The binder covered a surface of a YokE-like PH domain-containing protein from Thermoprotei where an exposed strand runs beside a helix. It was a nanobody of 122 residues, and most of its contacts came from its third hypervariable loop, CDR3. All structures and binding outcomes here were computed, and none was measured.

Target sequence, possibly one domain of the protein: MSIENYLMPGEEIQYKASNVEIGGSTYDLYVTNKRVVLFKARGLIFKRADLLAYRMSDIQNVTYREEGLVFKKGVLGIELAKARVEVKGKPDAIRGAYQVIMQFWGA

Starting nanobody: QVQLQESGGGLVQAGGSLRLSCAVSGSILIFDEFDWYRQAPGKQRELVASLLRDGSTNYADSVKGRFTITRDNAKNTVYLQMNSLKPEDTAVYYCHAVRAAGSNGDYWFFYWGQGTQVTVSS

In silico complex, binder last:
Amino acid sequence: MSIENYLMPGEEIQYKASNVEIGGSTYDLYVTNKRVVLFKARGLIFKRADLLAYRMSDIQNVTYREEGLVFKKGVLGIELAKARVEVKGKPDAIRGAYQVIMQFWGA
Amino acid sequence: QVQLQESGGGLVQAGGSLRLSCAVSGSILIFDEFDWYRQAPGKQRELVASLLRDGSTNYADSVKGRFTITRDNAKNTVYLQMNSLKPEDTAVYYCHAVRAAGSNGDYWFFYWGQGTQVTVSS
């Protein structure tokens, strides 16, 4: 099961990062020209997937910070009307996601 | 910031040839993969050809033996040579590039050109 099955018409993938985390659960992060998408295919049977999708137009703010001392994590904050989501991973990977989001969110 | 710009599209008779160019505004050497996609009206965008950093290539079955992807590193340009063109090759052709990053190659940037129209008349 691949992310391509869940793309909207005219949606183009601009960035991917493997093995990011939300609340201890692991996802692949995609940034498209339209959305930020977190995708996890479940199990060996791949009969269903967890997909979290946030349209650029629904994001109220995006933040980047680092945490930790020796083994630092990047933290991407996605602020929505009634929620905040934090996506964690390797600093370079999360910073790349932030930079690409800023290109399409602020455009 | 890297940009991809296609050129070389146009109108051509069936059986003819065209060469598409994709100019890279920065160094072509940072990329792990170049691809050509095409999209006919009312259809999904489809992968046509790929060229990997190691020089290996892949082609869609519908174009194998007729199309060739190449690169010229000195000119920072990727090409698609299209021979024996058919009306079903009519589409907008897009240049696409992939840059893998991180110490384990575990995140990727993707770049799209704006597209160039190819029209093959019978």

Residues are numbered sequentially along each chain, not by an antibody scheme. At the start, binder D106, W108 and F110 made backbone hydrogen bonds with target S18, K16 and Q14, like a neighbouring strand in a sheet. Between them, binder Y107 and F109 reached toward target Y15 and the helix. Salt bridges flanked this stretch, joining binder D106 to target K90 and framework R45 to target E12.

## Round 1: N104→Y and W108→F

Introducing N104→Y and W108→F gave looser predicted binding than the starting design. N104 had only grazed target K90, and tyrosine found no lasting contact. F108, though smaller than tryptophan, still lay against target K16 and kept the backbone hydrogen bond, so the contacts did little to explain the loss.

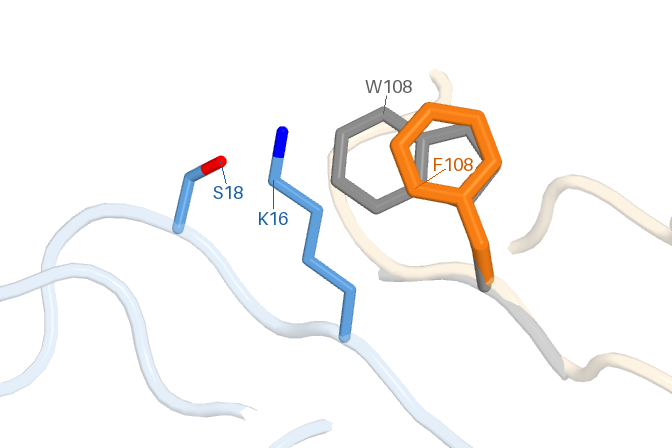
W108→F beside target K16 and S18, with the old side chain gray, the new one orange and target residues blue. Each close-up shows one of several predicted models, with close polar atoms joined by dashes; some don't hold up in repeat predictions, and the text doesn't count them.

## Round 2: Y107→M and F110→E

Relative to the starting design, Y107→M with F110→E greatly weakened the predicted association. Y107 had rested on target Y15, A17, D92 and A93, while F110 had covered the target strand from I13 to K16. The variant could not be placed reliably. Exchanging both rings for flexible chains may have removed too much fitted surface.

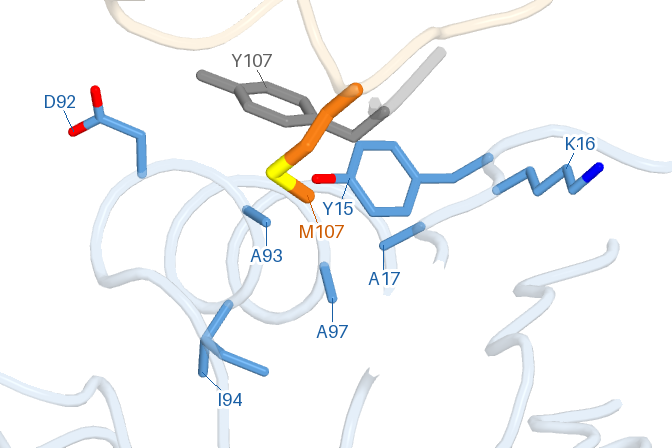
Y107→M near target Y15, A17, D92 and A93, with the variant overlaid on the earlier pose.

## Round 3: N104→R, Y107→D and F109→L

Together, N104→R, Y107→D and F109→L appeared highly detrimental to predicted binding, and no dependable pose emerged. F109 had touched target Y15, G96 and V100, a largely nonpolar patch that leucine might have covered less well. Aspartate at 107 could have been repelled by target D92, and arginine at 104 by target K90.

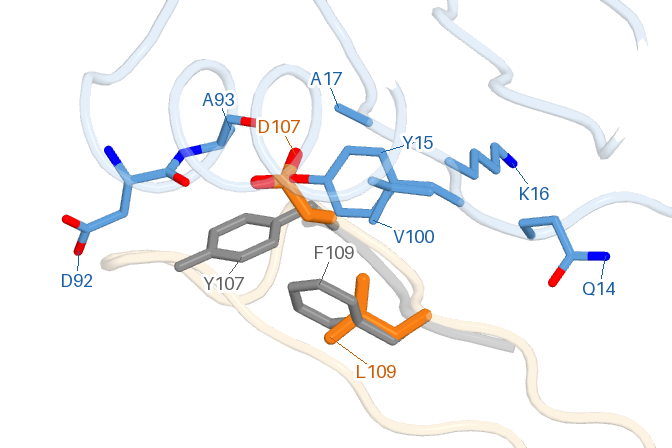
Y107→D and F109→L near target Y15, D92 and V100, overlaid on the earlier pose.

## Round 4: Y107→R and F109→W

With Y107→R and F109→W, predicted affinity sank below that of the starting design. R107 still touched target D92 and A93, but it lost Y15 and A17 and formed no salt bridge in return. W109 kept target Y15 while giving up G96 and V100, suggesting that the larger ring fitted poorly against the helix.

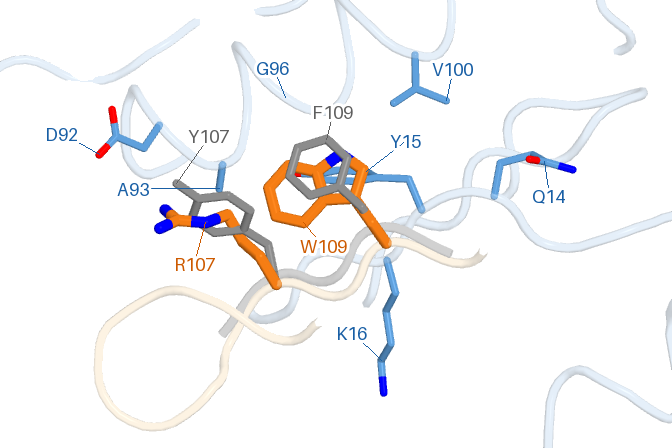
Y107→R and F109→W among target Y15, D92, A93, G96 and V100.

## Round 5: N104→Y and Y107→R

Introducing N104→Y and Y107→R produced much looser predicted binding, with no trustworthy placement on the target. N104 had offered only a glancing touch on target K90, so losing the Y107 ring from target Y15 seemed the likelier cause. Yet R107 had allowed a pose in round 4, so the accompanying change may have mattered too.

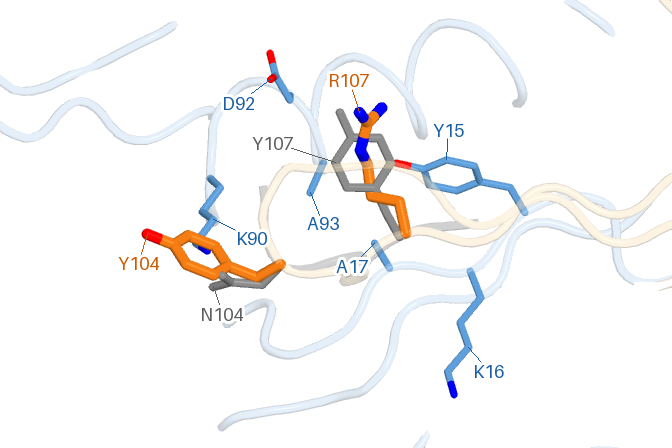
Y107→R and N104→Y near target Y15, K90, D92 and A93.

## Round 6: L29→S and F109→Y

Relative to the starting design, L29→S with F109→Y strengthened the predicted association. Position 29, in CDR1, had no lasting target contact as either residue. Y109 retained target Y15 and V100, though not G96, and its hydroxyl gained no hydrogen bond to the target. A six-membered ring seemed to suit this patch, but the contacts left the gain unexplained. Both changes were carried forward into the best design so far.

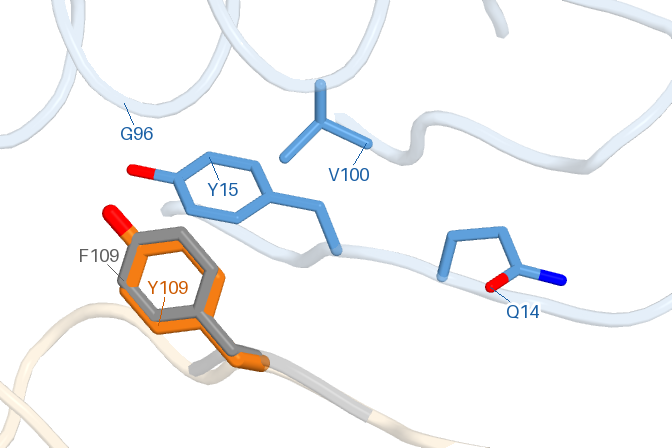
F109→Y beside target Y15, G96 and V100.

## Round 7: W108→D and Y109→F

W108→D with Y109→F appeared strongly detrimental to predicted binding. In the best design so far, W108 had lain on target K16 and S18, whereas D108 kept only the backbone hydrogen bond to K16. F109 touched target Y15 and V100 just as tyrosine had. Aspartate was perhaps too short to lie along the lysine, although the return to phenylalanine may also have cost something.

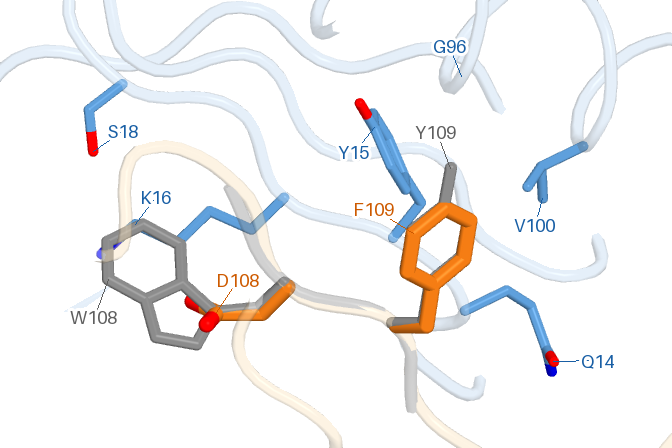
Y109→F and W108→D near target Y15, K16, S18 and V100.

## Round 8: N104→Q and W108→Y

The N104→Q, W108→Y variant fell below the best design so far in predicted affinity. Glutamine brushed target K90 much as asparagine had. Y108 preserved both the packing and the backbone hydrogen bond with target K16 but no longer reached S18, a modest difference that may have contributed.

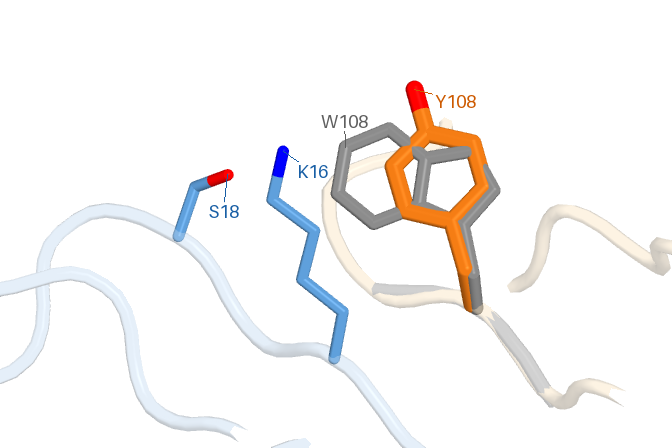
W108→Y beside target K16 and S18.

## Round 9: Y107→K and Y109→N

When Y107→K and Y109→N were introduced, predicted binding became far looser, and the binder had no convincing pose. Both tyrosines had leaned on target Y15 and on the helix. A flexible lysine and a small polar asparagine probably could not replace their broad, flat faces.

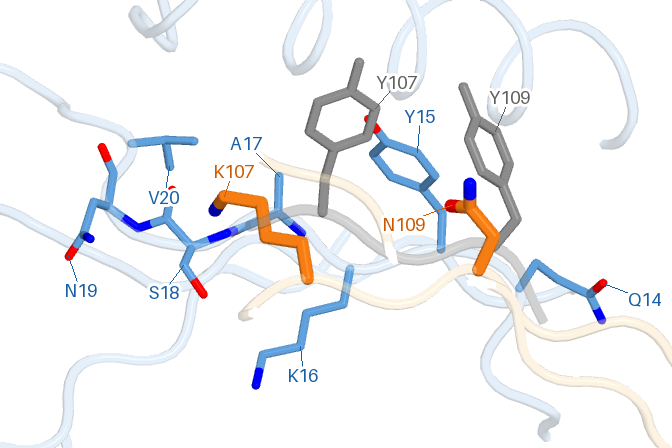
Y107→K and Y109→N near target Y15, K16 and A17, overlaid on the earlier pose.

## Round 10: N104→G, Y109→I and F110→W

Relative to the best design so far, N104→G, Y109→I and F110→W sharply weakened the predicted association, leaving the pose uncertain. Branched isoleucine might have fitted target Y15 and V100 less well than a ring, while tryptophan might have crowded the strand around target Q14. Glycine could also have loosened the loop, and these effects could not be separated.

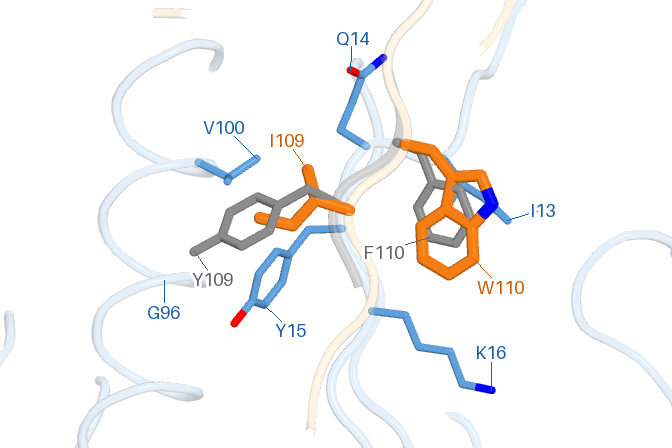
F110→W and Y109→I near target I13, Q14, Y15 and V100, overlaid on the earlier pose.

## Round 11: Y107→A and F110→V

Y107→A with F110→V appeared very damaging to predicted binding and yielded no reliable pose. Both replacements were nonpolar but much smaller than the rings that had covered the target strand and reached D92 and A93. Hydrophobicity without the matching size and shape seemed insufficient.

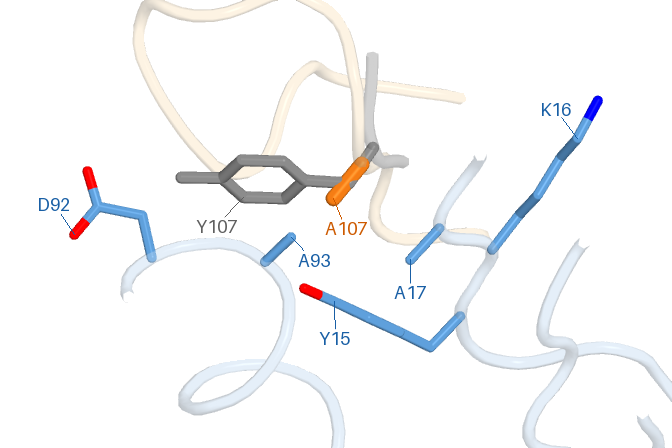
Y107→A near target Y15, A17, D92 and A93.

## Round 12: F34→M, W108→E and F110→H

With F34→M, W108→E and F110→H, predicted affinity rose above the best design so far. Position 34, in CDR1, stayed clear of the target. E108 lost target S18 but kept the packing and backbone hydrogen bond with K16. Being longer than aspartate, glutamate could plausibly lie along the lysine and complement its charge, although no salt bridge appeared.

H110 retained target I13 and Q14, including the backbone hydrogen bond to Q14, while releasing Y15 and K16. Reduced packing did not explain the gain, and no single change could be credited. All three were carried forward.

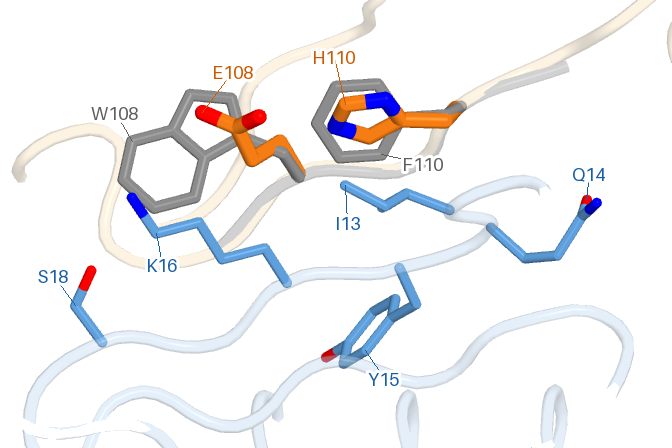
F110→H and W108→E along target I13, Q14, Y15, K16 and S18.

## Round 13: E33→R and A101→G

Introducing E33→R and A101→G gave tighter predicted binding than the best design so far. Neither CDR1 position 33 nor CDR3 position 101 steadily touched the target before or after, and binder Y107 even lost its contact with target A17. Any benefit was presumably indirect, perhaps through loop shape or overall charge. Both changes were kept.

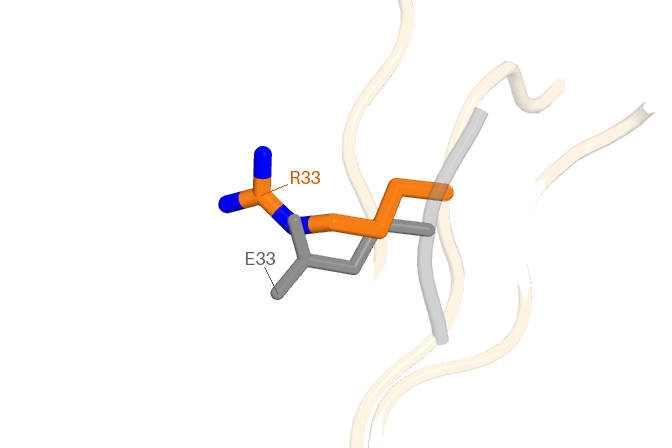
E33→R, with no target residue near enough to be drawn.

## Round 14: D106→R and Y109→I

Relative to the best design so far, D106→R with Y109→I greatly weakened the predicted association, and no credible pose remained. D106 had hydrogen-bonded to the target S18 backbone and formed a salt bridge with K90. Arginine would have set like charges together there, while isoleucine again removed the ring from target Y15 and V100.

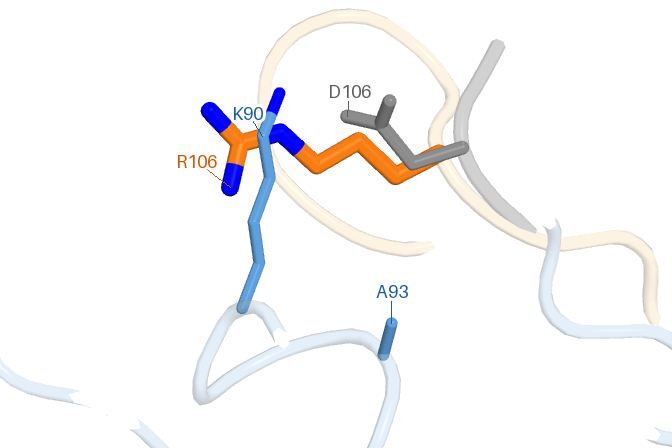
D106→R near target K90 and A93, overlaid on the earlier pose.

## Round 15: G105→L, D106→V and Y109→E

G105→L, D106→V and Y109→E appeared severely detrimental to predicted binding, leaving the binder's position unresolved. G105 had only skimmed target S18, but leucine may have restricted the loop's bend. Valine could not pair with the charge of target K90, and glutamate probably suited the nonpolar patch at target V100 poorly.

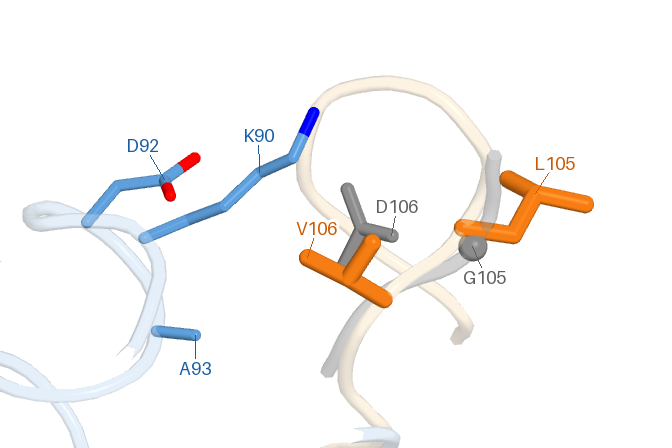
D106→V and G105→L near target K90, D92 and A93.

## Round 16: D106→Y and Y107→D

The D106→Y, Y107→D variant sank far below the best design so far in predicted affinity. The binder shifted to a different pose, with Y106 against target D58 and L80, and D107 touching target L52 and hydrogen-bonding to Y54. These contacts apparently could not replace the salt bridge to target K90 and the ring on target Y15, D92 and A93.

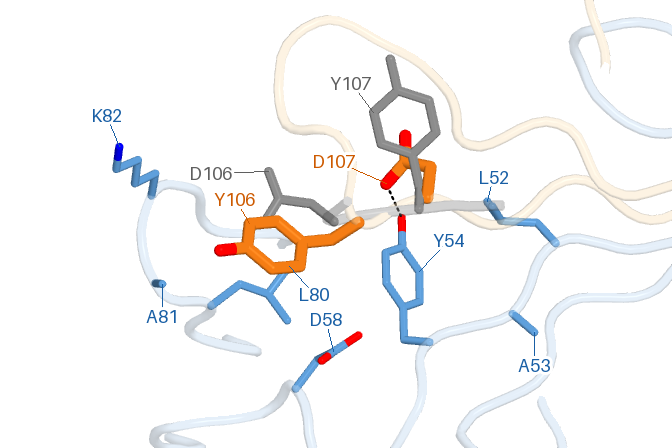
D106→Y and Y107→D near target L52, Y54, D58 and L80, with the old binder overlaid on the new pose.

## What the target favored

The best design overall came from round 13 and carried L29→S, E33→R, F34→M, A101→G, W108→E, F109→Y and F110→H. It had a confidently modelled interface and was predicted to bind far better than the start.

Final nanobody: QVQLQESGGGLVQAGGSLRLSCAVSGSISIFDRMDWYRQAPGKQRELVASLLRDGSTNYADSVKGRFTITRDNAKNTVYLQMNSLKPEDTAVYYCHAVRAGGSNGDYEYHYWGQGTQVTVSS

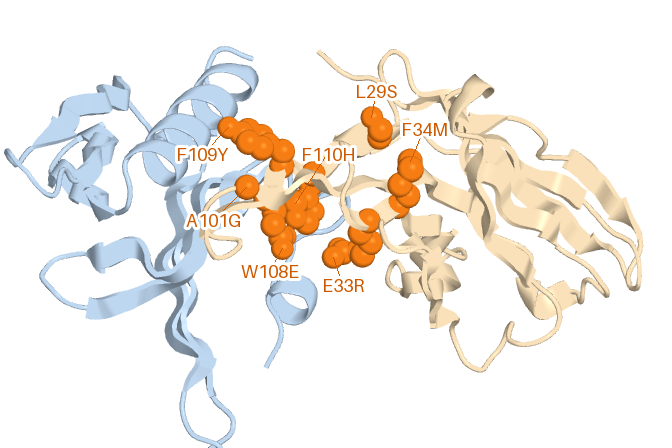
The final complex, with the target pale blue, the binder pale orange and side chains differing from the start as orange spheres.

The predictions favored a CDR3 paired through its backbone with target Q14, K16 and S18. On the binder, they favored aspartate at 106 facing target K90, tyrosine at 107 over target Y15, D92 and A93, and tyrosine or phenylalanine at 109 against target Y15 and V100. Position 108 did best with tryptophan or glutamate along target K16, and position 110 with a compact ring, histidine or phenylalanine, over target I13 and Q14. Framework R45 and W112, never varied, held the end near target E12 and I13.

The predictions disfavored replacing D106 or Y107, putting a nonaromatic residue or tryptophan at 109, shortening 108 to aspartate, and placing glutamate, valine or tryptophan at 110. Every round combined changes, so these preferences remain inferences about individual positions.